A tryptophan sits on a strand of the target, offering an antibody both a broad ring to lean on and a chance of hydrogen bonding. The target is a HicA family toxin from a type II toxin-antitoxin system of a Dehalococcoidia bacterium, and the binder is an antibody Fv.

Target sequence: MPHSRAFTVLSAALEELGYHEHGESNGVYLLTTYRNVHWVLLEDNENLTIEEQIAALLRQGIEMSALYGAIVRLSEDPGGS

Starting antibody: VH: DVQLQESGPSLVKPSQTLSLTCSVTGDSVSKNFWSWIRKFPGNRLEYMGFVTSKGSTEYNPSLKSRISITRDTSKNQYYLDLNSVTTEDTATYYCANFLGDYWGQGTLVTVSA VL: DIVLTQSPATLSVTPGNSVSLSCRASQSIASQLHWYQQKSHESPRLLIKYASTLESGIPSRFSGSGSGTDFTLSINSVETEDFGMYFCQQRYNLNMTFGGGTKLEIK

Backbone model:
Amino acid sequence: MPHSRAFTVLSAALEELGYHEHGESNGVYLLTTYRNVHWVLLEDNENLTIEEQIAALLRQGIEMSALYGAIVRLSEDPGGS
Amino acid sequence: DVQLQESGPSLVKPSQTLSLTCSVTGDSVSKNFWSWIRKFPGNRLEYMGFVTSKGSTEYNPSLKSRISITRDTSKNQYYLDLNSVTTEDTATYYCANFLGDYWGQGTLVTVSA
Amino acid sequence: DIVLTQSPATLSVTPGNSVSLSCRASQSIASQLHWYQQKSHESPRLLIKYASTLESGIPSRFSGSGSGTDFTLSINSVETEDFGMYFCQQRYNLNMTFGGGTKLEIK
């Protein structure tokens, strides 16, 4: 099954920020940093807007400027998509 | 409805391994993340660790040398093994899903000579 | 480790009055603070997730607030069924520590 577009964008941004997949349950992905200092859940759900998913990541402790910076950097990569 | 039930011995001798089973109904052990938590006398809760849907584990650092959480997906069960127990491991042990929506009833394990 | 300090340790209240329970984290945990109730002879029951989101089936007299390091569980008009232990838990890192608990008891 293809991932939603919001999930694809946000998972790539989180990967740039050092998060990697640690597990998945029913379309919800556990992403952790090296040494498991921090973790977040990211839901692959086409009914959630990217704004809703960003809000969820921020309340889980992702820093806003870091997240948006990663999104912008990835959109500037001509080989990425 | 998801239901969890702990089972295992209520009495374990010091230096032995404490082994508990969590039987899960209404959900698949292979598709979710599952935790063990314990409550000591005096009402202190301690998160012990969890196992992922891929079988990876994460453990409380204070227990990391002694703890093992494993699964048997064909029986829809997951397990706690805690090695080299002492009387300080006397507690009520709970199984729960990762996010804590569903808990077992808890089982008291006493560690005594 | 992220240490959660709950206060007061014991809170005596007459039914019908309102109370607030405090949980303070040793570092910022954003909104990754979750509240449980545990009554005598029962398993813990999740009340509040993400500091302020009421879990399904929990009465609306329960509410949560806070972000960062300072969190509050409020019970508006305490009922006799509310007496028991209340624990906060952080889920900021994978060592998901609990606070020491607040015992809510009848005055």

Every structure and outcome here is computed, not measured. Numbering runs sequentially along each chain, and each mutant is compared with the reference, the best design so far.

That tryptophan is W39. Initially, the heavy chain covers the target's strands around H22–S25 and L30, both chains meet W39, and the light chain reaches helical R59 and Q60.

## Smaller aliphatic side chains

How would binding shift with heavy-chain S56→N/L99→A and light-chain L94→V? It would probably weaken greatly.

In the reference, heavy-chain S56 grazes target H22, heavy-chain L99 rests on target L41, and light-chain L94 lies against target N36 and W39. The mutant cannot be placed reliably. Shortening both leucines may leave hydrophobic gaps, though no substitution can be blamed alone.

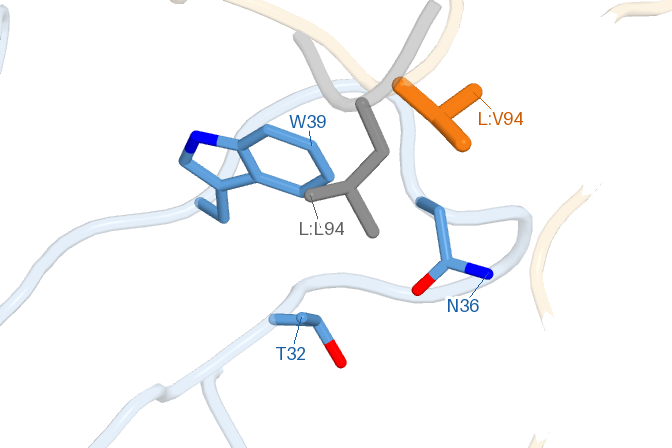
Light-chain L94→V near target T32, N36 and W39, with the old side chain gray, the new one orange and target residues blue. Only one of the repeated predictions is pictured each time, with dashes for its possible hydrogen bonds; the text goes by what most predictions agree on, which may be fewer bonds.

## Histidine in CDR-L2

For binding, is light-chain Y50→H an upgrade or a downgrade? A predicted downgrade.

Tyrosine lies against target R59, whereas histidine makes no steady contact. The smaller ring probably offers arginine a poorer surface, and a new contact between heavy-chain F50 and target H22 does not compensate.

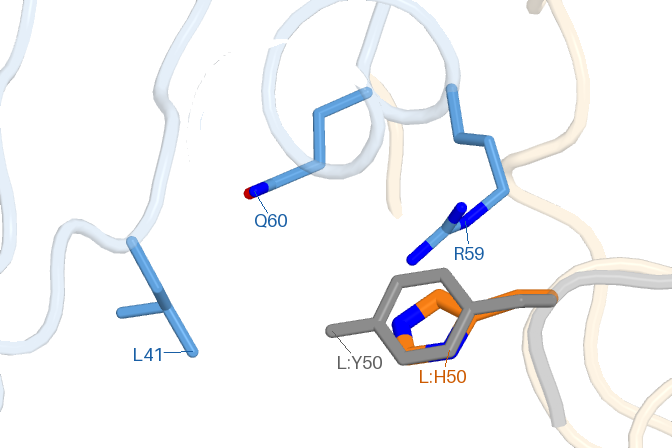
Light-chain Y50→H with target L41, R59 and Q60.

## Valine in CDR-L3

What is your call on light-chain R91→V: keep, cut or indifferent? Cut; predicted binding worsens sharply.

The arginine packs against target W39 and hydrogen-bonds to it through its own backbone. With valine, no dependable pose emerges. Its short, branched side chain may be unable to cover the ring.

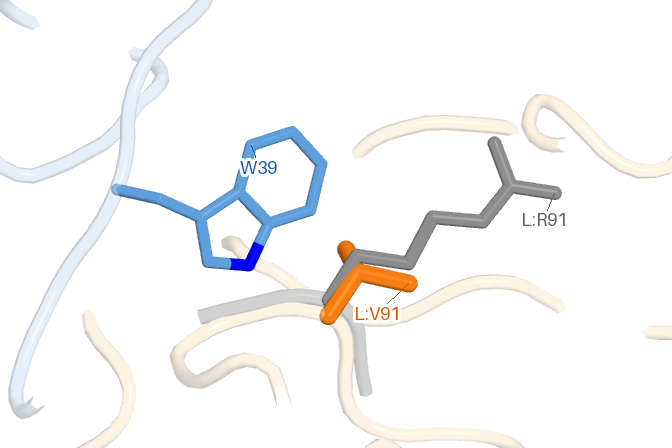
Light-chain R91→V beside target W39.

## Serine at the same position

Would light-chain R91→S make a stronger or a weaker candidate? Much weaker, the model suggests.

Again the pose is unresolved. Serine, like valine, retains the backbone that bonds to target W39, so arginine's length or charge seems to matter, whether for packing or for shaping the loop.

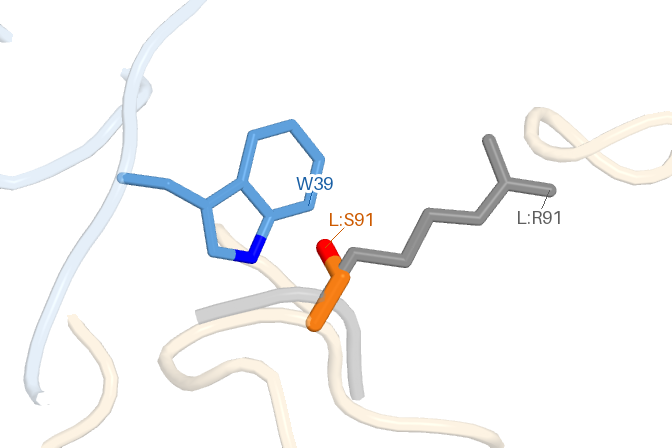
Light-chain R91→S beside target W39.

## Isoleucine in CDR-L1

Would you expect light-chain Q32→I to destabilise the complex? Yes, the predicted destabilisation is severe.

Glutamine rests against target Q60, and the isoleucine mutant has no trustworthy pose. A flexible amide plausibly suits this polar neighbour better than a branched hydrocarbon.

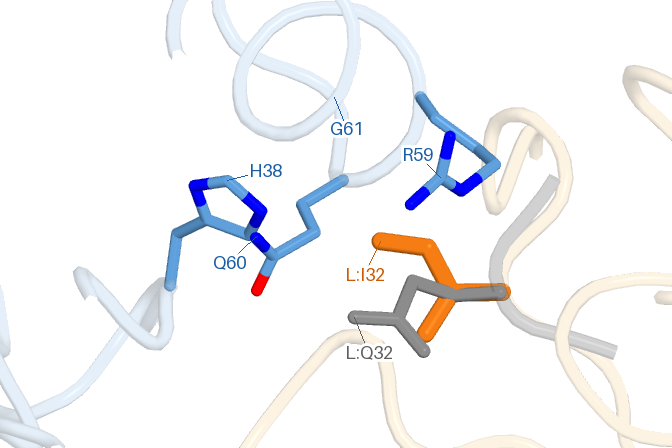
Light-chain Q32→I with target H38, R59, Q60 and G61.

## An acid in CDR-L3

What would light-chain Y92→D do to binding? It would likely weaken it drastically.

Tyrosine packs against target H38. Aspartate exchanges that aromatic surface for a small charged group that is costly to bury, which may explain why the model cannot settle on a pose.

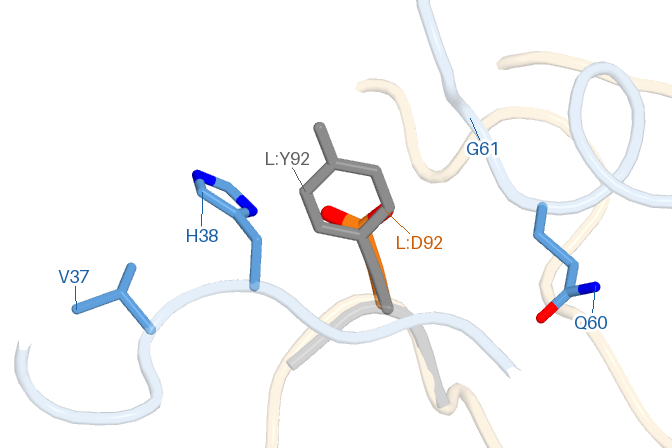
Light-chain Y92→D with target V37, H38, Q60 and G61.

## Both ends of the site

Is heavy-chain S53→L with light-chain S31→R/Y92→M an upgrade or a downgrade? A large downgrade, by prediction.

Heavy-chain S53 hydrogen-bonds to the backbone of target E24, which a leucine side chain cannot do. Light-chain S31 touches target R59, where arginine would bring like charges together, and methionine removes the ring beside target H38. With no reliable pose, any of these could be responsible.

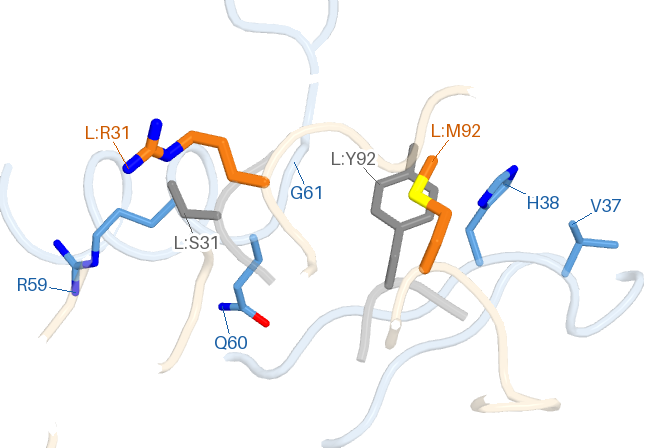
Light-chain Y92→M and S31→R with target V37, H38, R59, Q60 and G61.

## A ring in CDR-H2

Keep, cut or shrug at heavy-chain T52→F? Keep; computed binding improves, and this becomes the reference.

Threonine only brushes target H22, while phenylalanine spreads across H22, G23, E24 and L30. Glycine has no side chain, which probably leaves room for the ring. Heavy-chain F33 gives up target G23 and E24 and picks up V28, and the backbone hydrogen bond to target S25 passes from heavy-chain K31 to N32.

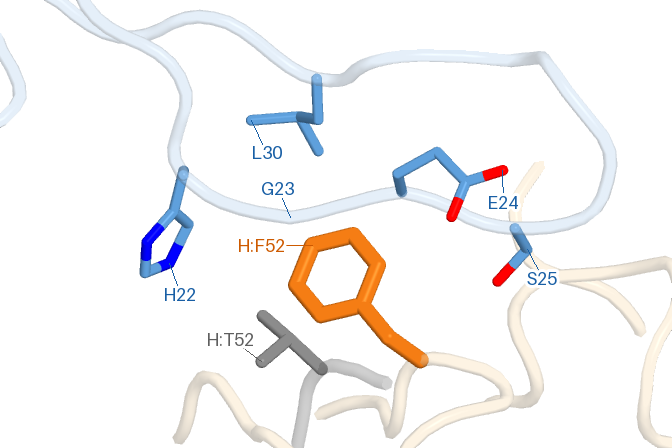
Heavy-chain T52→F with target H22, G23, E24, S25 and L30.

## Threonine in CDR-L2

Is light-chain Y50→T a stronger or a weaker candidate? Far weaker, it is predicted.

Here the ring facing target R59 disappears altogether, and no convincing pose remains. Together with the histidine mutant, this suggests that the target's arginine favors a broad aromatic face.

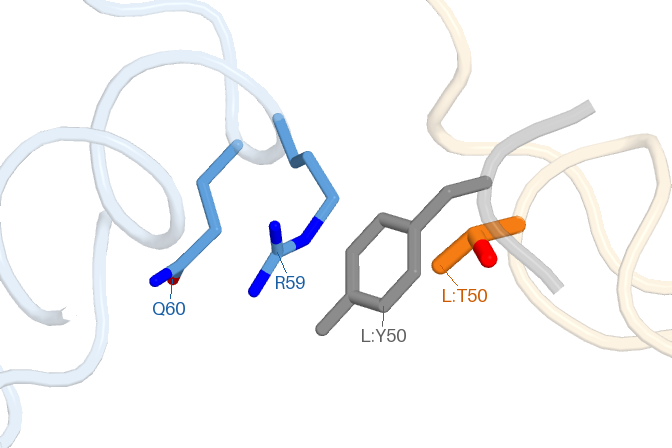
Light-chain Y50→T near target R59 and Q60.

## Aspartate in CDR-H2

Would heavy-chain F52→D with light-chain I29→V/T53→Q destabilise the complex? Yes, it likely would.

Aspartate hydrogen-bonds to target H22 but gives up the ring's wider coverage. Light-chain position 29 stays out of steady contact, and light-chain Q53 newly skims target R59. Heavy-chain F33 regains target G23 and E24 but loses L41, while heavy-chain F98 loses target L30. The cause cannot be pinned on one substitution.

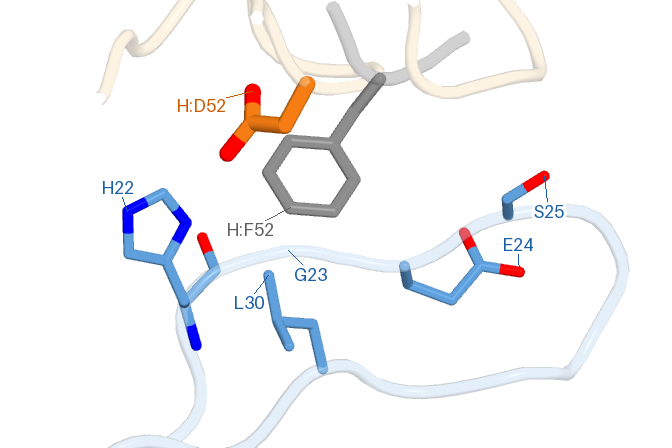
Heavy-chain F52→D with target H22, G23, E24, S25 and L30.

## Charges on both chains

How would binding respond to heavy-chain F52→R with light-chain Y50→D/M96→H? It would probably fall steeply.

The rings facing target H22–E24 and R59 both go, and light-chain M96, which just reaches target W39, turns polar. No credible pose results. Opposite charges near target E24 and R59 might look attractive, but they do not rescue this combination.

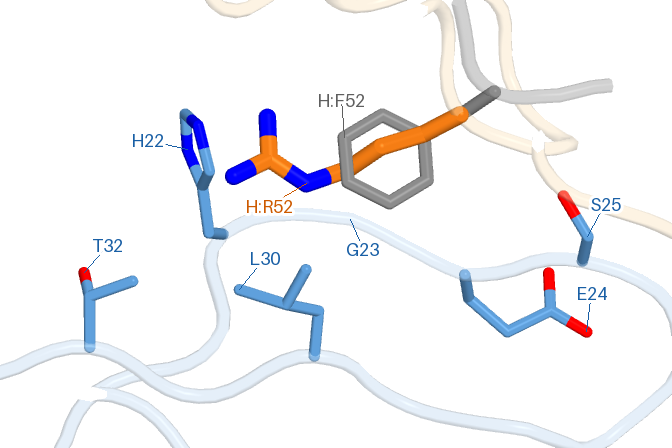
Heavy-chain F52→R, laid onto the reference's pose, with target H22, G23, E24, S25, L30 and T32.

## One methyl group

Is light-chain I29→V alone an upgrade or a downgrade? Neither; the prediction is a sideways move, and the reference stands.

Neither side chain steadily touches the target, so this conservative trim presumably goes unnoticed at the interface.

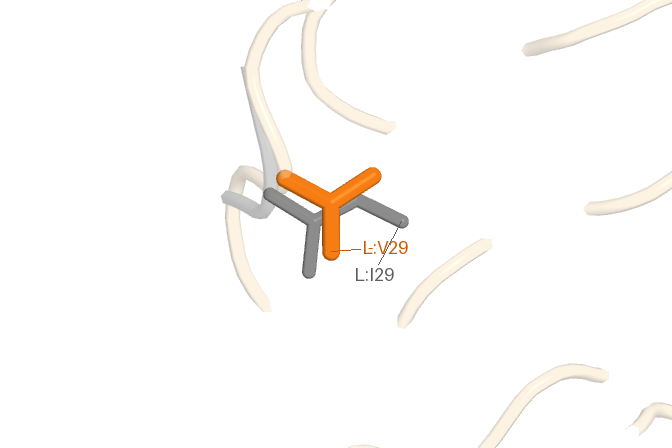
Light-chain I29→V, with no target residue close enough to be drawn.

## A hydroxyl and two aspartates

What is your call on heavy-chain N32→D/F52→Y/E58→D? Cut; modelled binding is far worse.

On the heavy chain, D32 keeps the backbone bond to target S25, and Y52 hydrogen-bonds to target H22 but leaves E24 and L30. The shorter D58 loses glutamate's hydrogen bond to target H22, while S53 trades target S25 for E24. Lost packing and added negative charge near an acidic strand may both contribute.

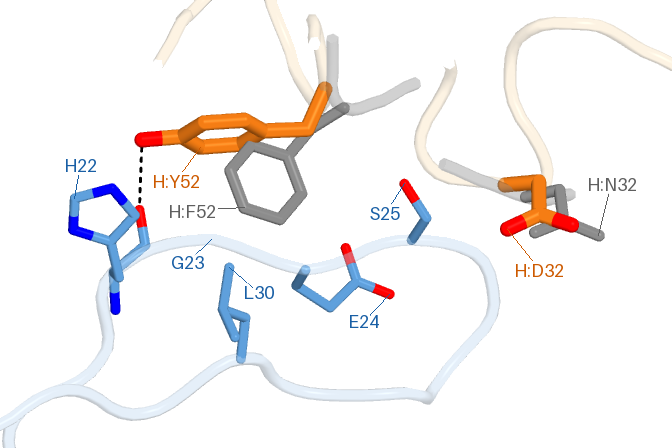
Heavy-chain F52→Y and N32→D with target H22, G23, E24, S25 and L30.

## Aspartate in different company

Would heavy-chain F52→D/F98→L with light-chain I29→V be a stronger or a weaker candidate? Stronger, the model indicates, and all three substitutions enter the reference.

This time heavy-chain D52 rests against target E24 and hydrogen-bonds to its backbone, as does heavy-chain S53. Heavy-chain F33 recovers target G23 and E24. Heavy-chain L98 keeps target W39 but releases L30 and L41, and light-chain V29 still makes no steady contact.

The earlier aspartate mutant carries light-chain T53→Q and lacks heavy-chain F98→L, so the surroundings seem to decide how aspartate fares. The leucine may let the heavy chain settle differently, but it is never tested alone.

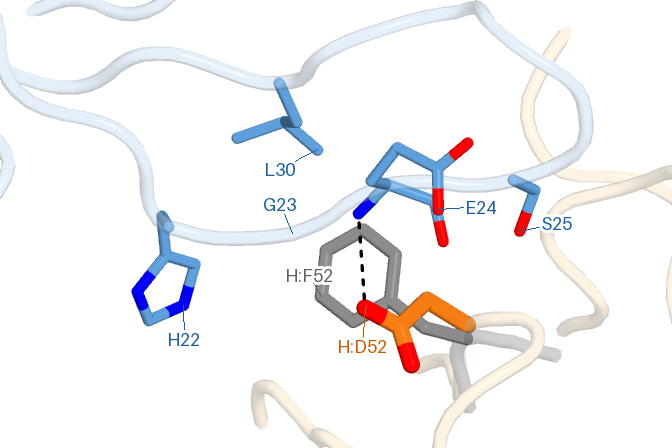
Heavy-chain F52→D with target H22, G23, E24, S25 and L30.

## Hydrophobic residues and an amide

Would you expect heavy-chain S30→I/K31→L/D52→N to destabilise the complex? Yes, the computed loss is large.

Heavy-chain S30 grazes target S25 and N26, and heavy-chain K31 rests on N26; neither hydrophobic replacement holds a contact with this polar stretch. Heavy-chain N52 bonds to target H22 instead of E24, and heavy-chain F33 loses target V28 and L41. New contacts elsewhere, including a salt bridge from heavy-chain K54 to target E21, do not compensate. The substitutions' separate effects are unknown.

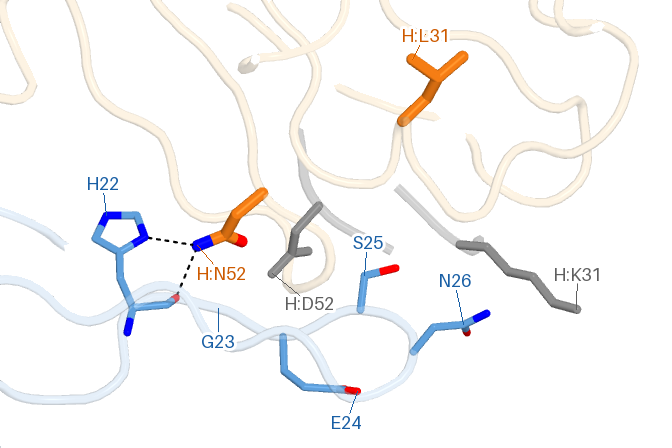
Heavy-chain D52→N and K31→L with target H22, G23, E24, S25 and N26.

## What this target favors

The best design carries heavy-chain T52→D/F98→L and light-chain I29→V. It has a confidently modelled interface and is predicted to bind far better than the start.

Final antibody: VH: DVQLQESGPSLVKPSQTLSLTCSVTGDSVSKNFWSWIRKFPGNRLEYMGFVDSKGSTEYNPSLKSRISITRDTSKNQYYLDLNSVTTEDTATYYCANLLGDYWGQGTLVTVSA VL: DIVLTQSPATLSVTPGNSVSLSCRASQSVASQLHWYQQKSHESPRLLIKYASTLESGIPSRFSGSGSGTDFTLSINSVETEDFGMYFCQQRYNLNMTFGGGTKLEIK

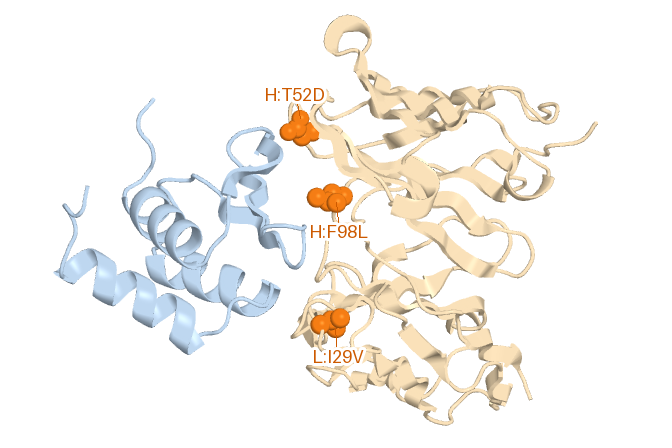
The whole final complex, with the target pale blue, the binder pale orange and side chains that differ from the start as orange spheres.

On the light chain, the predictions favor keeping tyrosine 50 against target R59, glutamine 32 against Q60, tyrosine 92 against H38 and arginine 91 at W39. Every single substitution tried at these positions lowers predicted binding. Light-chain N93 and L94 complete the hold on target W39.

On the heavy chain, they favor hydrophobic cover, with F33 and F50 over target L30, L98 on W39 and L99 on L41. Polar residues line the target's H22–S25 stretch: heavy-chain N32 and S53 hydrogen-bond to it, K54 forms a salt bridge with E24, and E58 bonds to H22. Heavy-chain position 52 suits either phenylalanine or, alongside L98, aspartate reaching the backbone of target E24.

The predictions argue against shrinking the light-chain contact residues. More tentatively, since the evidence comes from combined substitutions, they also discourage shortening the interface leucines or placing hydrophobic side chains beside target S25 and N26.